Interviewer: The target is 30S ribosomal protein S30 from Uliginosibacterium: MKLAIKKISGTPLDHAVIAHIERRAEFALARLKLHVQQVQVGLIDLNGPRGGIDKCCQVQVKLAGEPALVVAETSEDSYAAINRAFSVASHLAARRIERRSHRRHPEMREMLQVPAIVG

The starting binder is this nanobody: QVQLQESGGGLVQPGGSLRLSCAASGFTLDNGVMSWVRQAPGEGREWVSYIVPLFGNTYYADSVKGRFTIARDNVKNTLYLLMDSLKSDDTAVYYCARARRAYAGDGGGGEIDVWGQGTQVTVSS

Predicted starting complex, target first:
């Protein structure tokens, strides 16, 4: 599995944060490694005028023969955002791999599988 | 104040084209997953397209793939949906949306925290 870590405009990536991302990616996706071609990770500092929740972690998982999955999670804390993004990405990737093994033509259903979100 | 405002809808003949615009204020468009969602009369919401900011990937529903193009202009802070080869089945209210927590890439969705008011697209046969 290839891991690519990309910073988003204006936000430097601390070496400790990079090491944390690498550990979380291995922990969350190790059992799926035969199906995972690439993982791309980025951190975004969401500058809001009111403060609060302002760190977003985006995880993109490229699966063999499938469209990529993208997860975005926000938190006040970078580590929390990273942890949750990988947890959700692992769950969604596992579900897609399971459905691929048991079905023939998943394309439209996969476009609609992520739950609708209340605003 | 975070807002999204759509424009560019209207009445068009089958085979025609439209460009929808979504002006964003109070945030920059690269702060999350930006999307277009449509709702036809009497139906639920359907994801049409989305763009992720980090790596620039775009995703389309199969029903619009090859006909619609999502794009953004960071200078104008505006999201676009370029619609070509329109069909009567494309008739719907089109919404621009931002996801604060998103599970995008496989059909869209996630936690949408900003909706526009929508713009009507009508394709008359």
């Amino acid at each position: 599995m290839k891991l690519a870590i990309k910073k988003i405009s204006g936000t430097p990536l601390d070496h400790a944060v990079i090491a944390h991302i690498e550990r979380r990616a291995e922990f969350a996706l190790a059992r799926l490694k035969l199906h995972v071609q690439q993982v791309q990770v980025g951190l975004i500092d969401l500058n809001g005028p009111r403060g609060g929740i302002d760190k977003c972690c985006q995880v993109q998982v490229k699966l063999a023969g499938e469209p990529a999955l993208v997860v975005a999670e926000t938190s006040e804390d970078s580590y929390a955002a990273i942890n949750r993004a990988f947890s959700v990405a692992s769950h969604l990737a596992a579900r897609r791999i399971e459905r691929r093994s048991h079905r023939r033509h998943p394309e439209m259903r996969e476009m609609l599988q992520v739950p609708a979100i209340v605003g | 104040q975070v807002q999204l405002q759509e424009s560019g809808g209207g009445l068009v003949q089958p085979g025609g084209s439209l460009r929808l615009s979504c002006a964003a204020s109070g945030f920059t468009l690269d702060n999350g997953v930006m999307s277009w969602v449509r709702q036809a009369p009497g139906e639920g919401r359907e994801w049409v397209s989305y763009i992720v900011p980090l790596f620039g990937n775009t995703y389309y529903a199969d029903s619009v793939k090859g006909r619609f193009t999502i794009a953004r202009d960071n200078v104008k802070n505006t999201l676009y949906l370029l619609m070509d080869s329109l069909k009567s089945d494309d008739t719907a209210v089109y919404y621009c949306a931002r996801a604060r927590r998103a599970y995008a890439g496989d059909g869209g969705g996630g936690e949408i925290d900003v909706w526009g008011q929508g713009t009507q697209v009508t394709v008359s046969s």

Where do they meet?

Designer: Every structure and outcome here is computed, and none is measured. Numbering runs sequentially along each chain, not by an antibody scheme. The binder's CDR2 loop lies across target strands bearing I8, Q40, Q58, Q60 and V70. Its CDR3 loop pairs backbone to backbone with target V70 and A72, and reaches helix residues V88, L92 and R96.

Interviewer: The first round changes the binder's L to I at position 54 in CDR2 and G to P at position 105 in CDR3. What happens?

Designer: Predicted binding is stronger, and this becomes the current lead. In a shifted pose, I54 trades target K6 for I44 while keeping I8, G42 and Q58. P105 rests against target R96, which glycine only grazed. Proline may steady the loop, but neither substitution is tested alone.

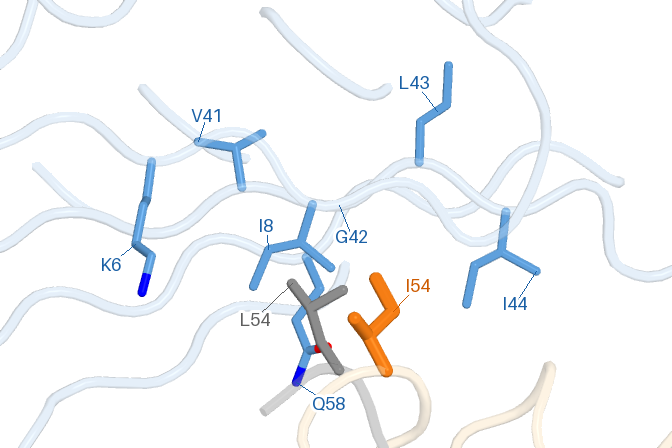
L to I at position 54, with the old side chain gray, the new one orange, and target residues including K6, I8, I44 and Q58 blue. The close-ups each come from a single predicted structure, whose polar contacts are dashed; the text follows the consensus of the predictions, so the two can differ.

Interviewer: What about P to V at position 105?

Designer: That is predicted to impair binding, so proline stays. With no reliable pose for the variant, the fate of the contact with target R96 is unknown. Valine branches close to the backbone and may fit this part of the loop poorly.

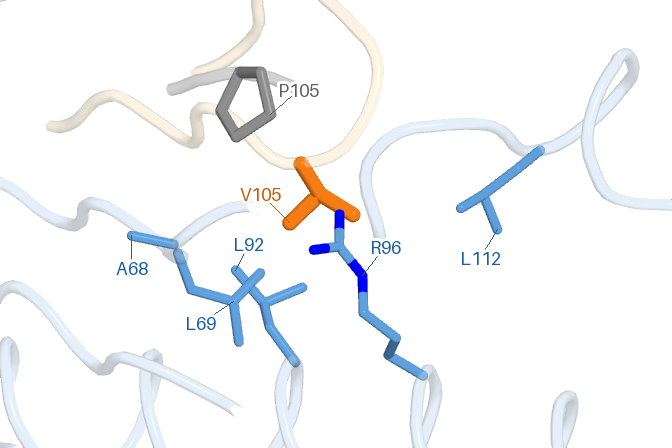
P to V at position 105, with target L69, L92 and R96.

Interviewer: And R to M at position 98 with R to T at position 100, both in CDR3?

Designer: Predicted binding is much weaker, and the pair is dropped. In the current lead, R100 lies against target I53 and makes backbone hydrogen bonds with T74, while R98 brushes target L46 and N47. The variant cannot be placed with confidence. Losing long, charged side chains may unsettle the loop, though either substitution could be responsible.

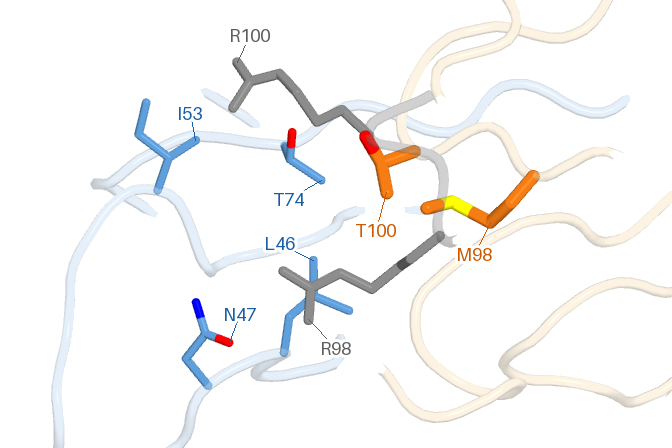
R to M at position 98 and R to T at position 100, with target L46, N47, I53 and T74.

Interviewer: How about N to R at position 31 in CDR1, with G to M at position 110 in CDR3?

Designer: Predicted binding is about the same, and neither is kept. N31 sits against target I44 and L46, whereas arginine only skims them and their neighbors. Position 110 makes no lasting contact either way, and binder V52 loses target Q58. The longer side chains seem to find nothing to grip.

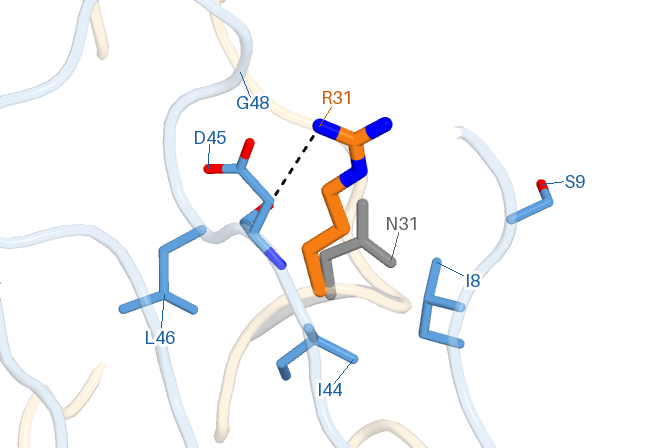
N to R at position 31, with target S9, I44, D45 and L46.

Interviewer: What does Y to A at position 103 in CDR3 do?

Designer: It leaves predicted binding essentially unchanged, and tyrosine stays. The ring lies against target V71, E73, V88 and L92, with a hydrogen bond to E73. Alanine hardly reaches that surface, though binder F55 gains a backbone hydrogen bond to target Q58. The contacts don't readily explain why so large a loss is tolerated.

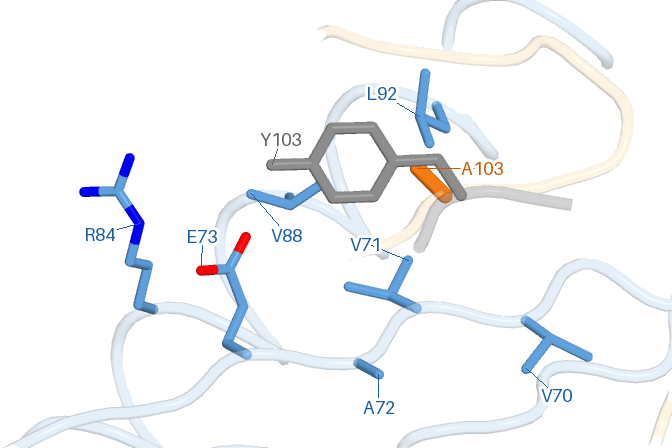
Y to A at position 103, with target V71, E73, V88 and L92.

Interviewer: And V to Y at position 52 in CDR2?

Designer: Predicted binding holds level, so valine remains. Valine contacts target Q58, and tyrosine adds V70 and A72. There seems to be room for a ring, but covering more surface brings no evident benefit.

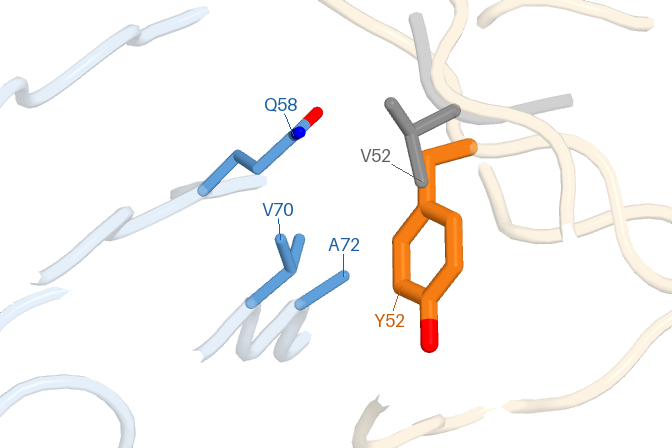
V to Y at position 52, with target Q58, V70 and A72.

Interviewer: What comes of N to I at position 31 with Y to M at position 103?

Designer: Together they are predicted to impair binding, and both are discarded. I31 keeps target L46 but loses I44. M103 leaves target V71, E73 and V88 for L69 and R96, retaining L92. As the pose shifts, binder R101 also loses target E73. Since alanine is tolerated at 103, the missing ring alone is an unlikely cause, and the rearrangement may matter more.

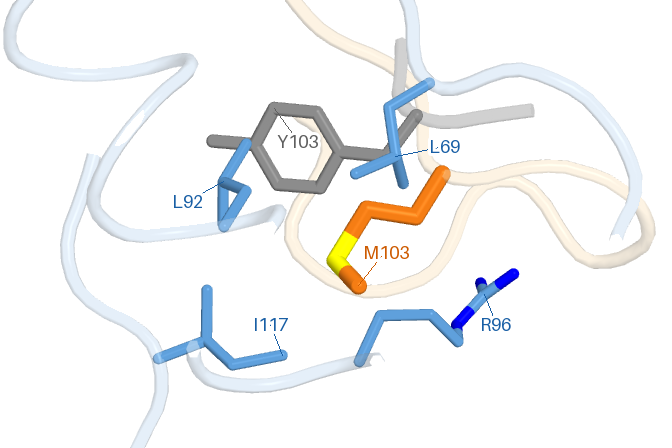
Y to M at position 103, with the old binder laid onto the new pose beside target L69, L92 and R96.

Interviewer: Take G to Y at position 32 in CDR1 with A to P at position 104 in CDR3. How do they fare?

Designer: Predicted binding is weaker, so the current lead stands. G32 lightly touches target L46, and A104 forms a backbone hydrogen bond with target V70. The variant has no dependable pose. A bulky ring might crowd the space around the glycine, but this round cannot separate the substitutions.

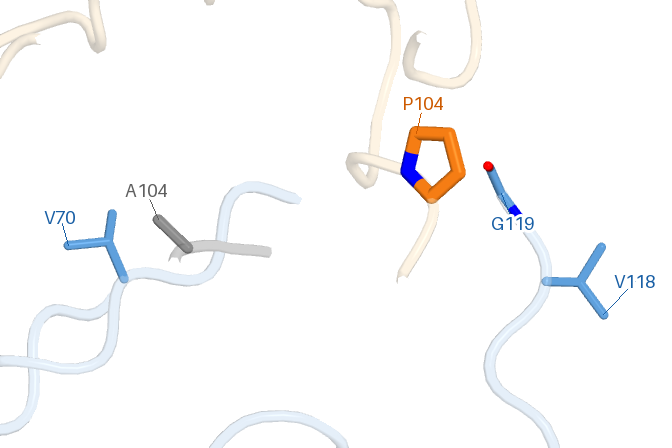
A to P at position 104, with the variant laid onto the earlier pose beside target V70, V118 and G119.

Interviewer: What about R to D at position 101 in CDR3?

Designer: It is predicted to impair binding severely, and arginine stays. R101 lies against the target's acidic E73, although the like-charged target R84 is close. Aspartate yields no trustworthy pose. A plausible inference is that a long, positive side chain suits the spot beside E73 far better than a short, negative one.

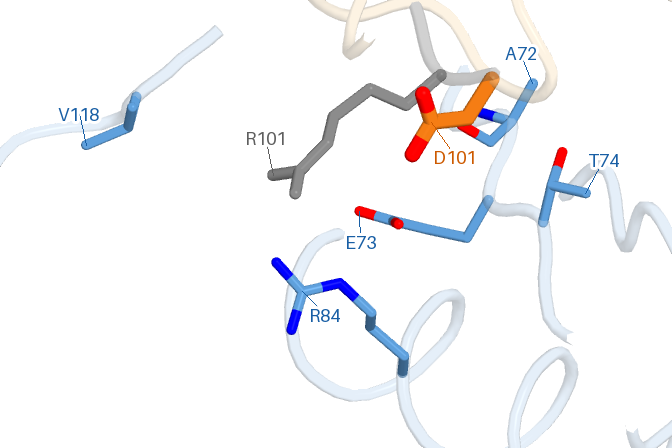
R to D at position 101, with the variant laid onto the earlier pose beside target E73 and R84.

Interviewer: And N to L at position 57 in CDR2?

Designer: Predicted binding is much stronger, making this the current lead. Asparagine only grazed target Q60, while leucine settles against it. The pose shifts: binder F55 gains target V59 and V70, and binder I54 gains a backbone hydrogen bond to target K6, though binder V52 loses target Q58. Leucine probably covers the nonpolar part of the glutamine and helps seat CDR2 on the strands.

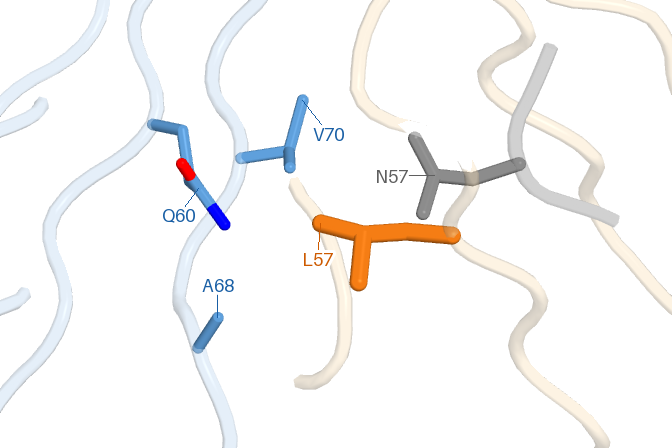
N to L at position 57, with target Q60, A68 and V70.

Interviewer: What follows from L to G at position 57 with R to G at position 98?

Designer: Predicted binding weakens sharply, so neither carries forward. L57's contact with target Q60 disappears, as do R98's hydrogen bonds to target N47 and the L46 backbone. The pose moves, and despite some new contacts, binder F55 loses target V59 and V70. Glycine has no side chain to offer and may loosen both loops, but each position's share is unknown.

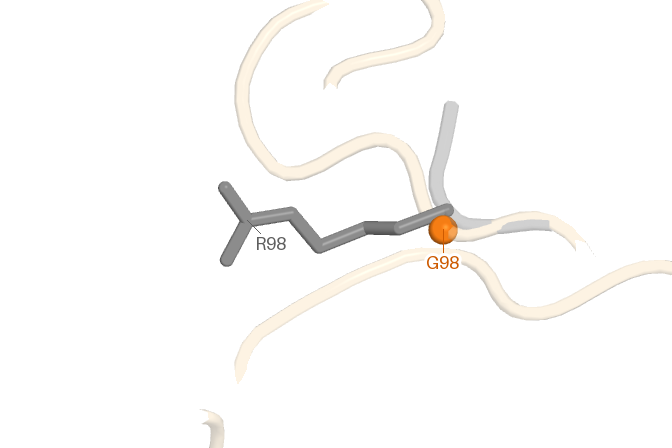
R to G at position 98, with the old binder laid onto the new pose and no target residue near enough to draw.

Interviewer: How does V to N at position 33 in CDR1 fare?

Designer: This is predicted to impair binding greatly, and valine is retained. V33 fits against target Q58, whereas asparagine only skims C56, Q58 and A72. Binder L57 also loses target Q60, and binder F55 loses target V59. A compact nonpolar residue here may help hold CDR2 in place.

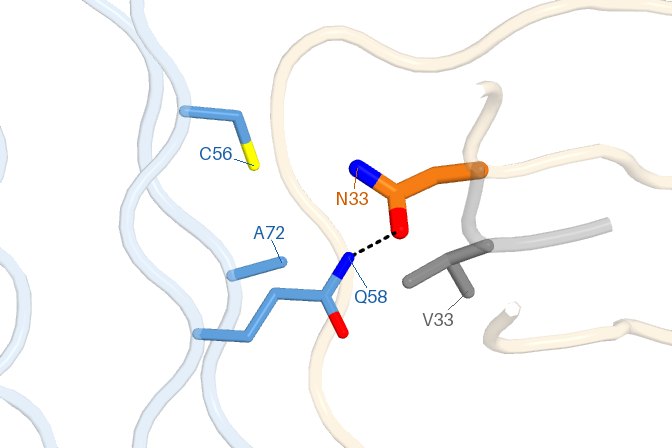
V to N at position 33, with target C56, Q58 and A72.

Interviewer: And I to L at position 54 with A to P at position 104?

Designer: The pair is predicted to improve binding and gives the new current lead. L54 adds target G42 to I8, I44 and Q58, but loses the hydrogen bond to K6. P104 keeps the backbone bond with target V70, which its carbonyl can still accept, and also nestles against that residue. Neither earns sole credit, but proline evidently can fit here, which casts suspicion on the earlier tyrosine at 32.

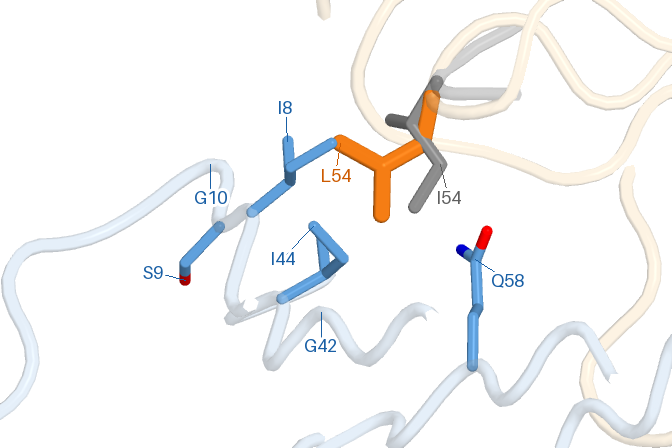
I to L at position 54, with target I8, G42, I44 and Q58.

Interviewer: What about Y to F at position 59 in CDR2 with P to W at position 105?

Designer: Predicted binding shows little change, and the current lead stays. Phenylalanine lacks tyrosine's hydroxyl, and position 59 loses its hydrogen bond to the target A68 backbone and its contact with V70. W105 keeps target L69 and R96 and adds P67. In the shifted pose, binder R100 gains a salt bridge with target E73 while binder L57 loses target Q60, so gains and losses may cancel.

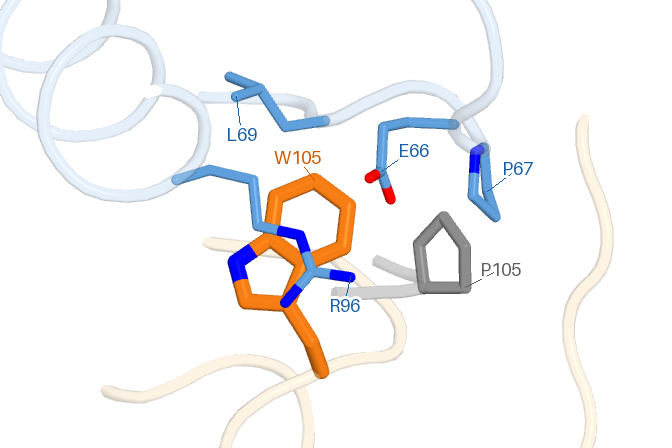
P to W at position 105, with the old binder laid onto the new pose beside target P67, L69 and R96.

Interviewer: And R to F at position 101 with E to F at position 111, both in CDR3?

Designer: Predicted binding is far weaker, and both are rejected. F101 leaves target E73 for the nonpolar V71, V88 and L92. The pose shifts and binder R98 loses its hydrogen bonds to target L46 and N47. Position 111 has no stable contact before or after, so losing R101 is the likelier cause, though it is not isolated.

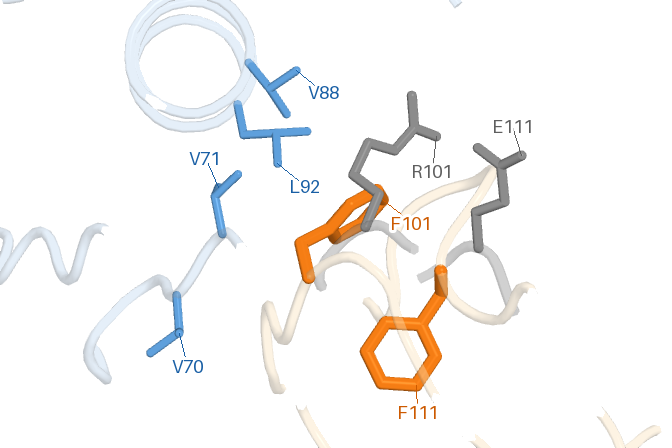
R to F at position 101 and E to F at position 111, with the old binder laid onto the new pose beside target V71, V88 and L92.

Interviewer: Which design comes out best overall?

Designer: The one carrying L57, P104 and P105, with position 54 back at leucine. Its modelled interface is confident, and its predicted binding is much stronger than the start's. Its sequence is: QVQLQESGGGLVQPGGSLRLSCAASGFTLDNGVMSWVRQAPGEGREWVSYIVPLFGLTYYADSVKGRFTIARDNVKNTLYLLMDSLKSDDTAVYYCARARRAYPPDGGGGEIDVWGQGTQVTVSS

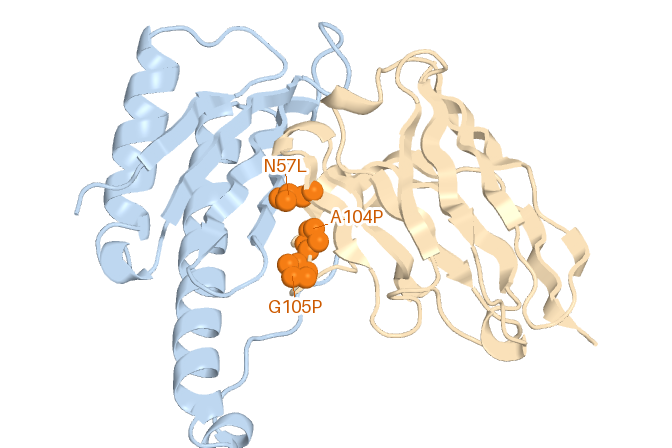
The final complex, with the target pale blue, the binder pale orange, and side chains that differ from the start as orange spheres.

Interviewer: So what does this target want from a binder?

Designer: The predictions favor nonpolar binder residues over the target's strands: V33 on Q58, L54 by I8 and I44, F55 across V59 and V70, and especially L57 on Q60. In CDR3, they favor backbone pairing from A102 and P104 to target A72 and V70, with proline at 105, although both prolines arrive alongside other substitutions. Charged binder residues complete the site, with R98 at target N47, R100 at T74, R101 at E73, and the untested D106 at R96 and R99.

On the binder, they argue against asparagine at 33, aspartate at 101 and valine at 105 and, less certainly, against replacing R98 or R100. Position 103 tolerates alanine, and a ring at 52 brings no predicted gain.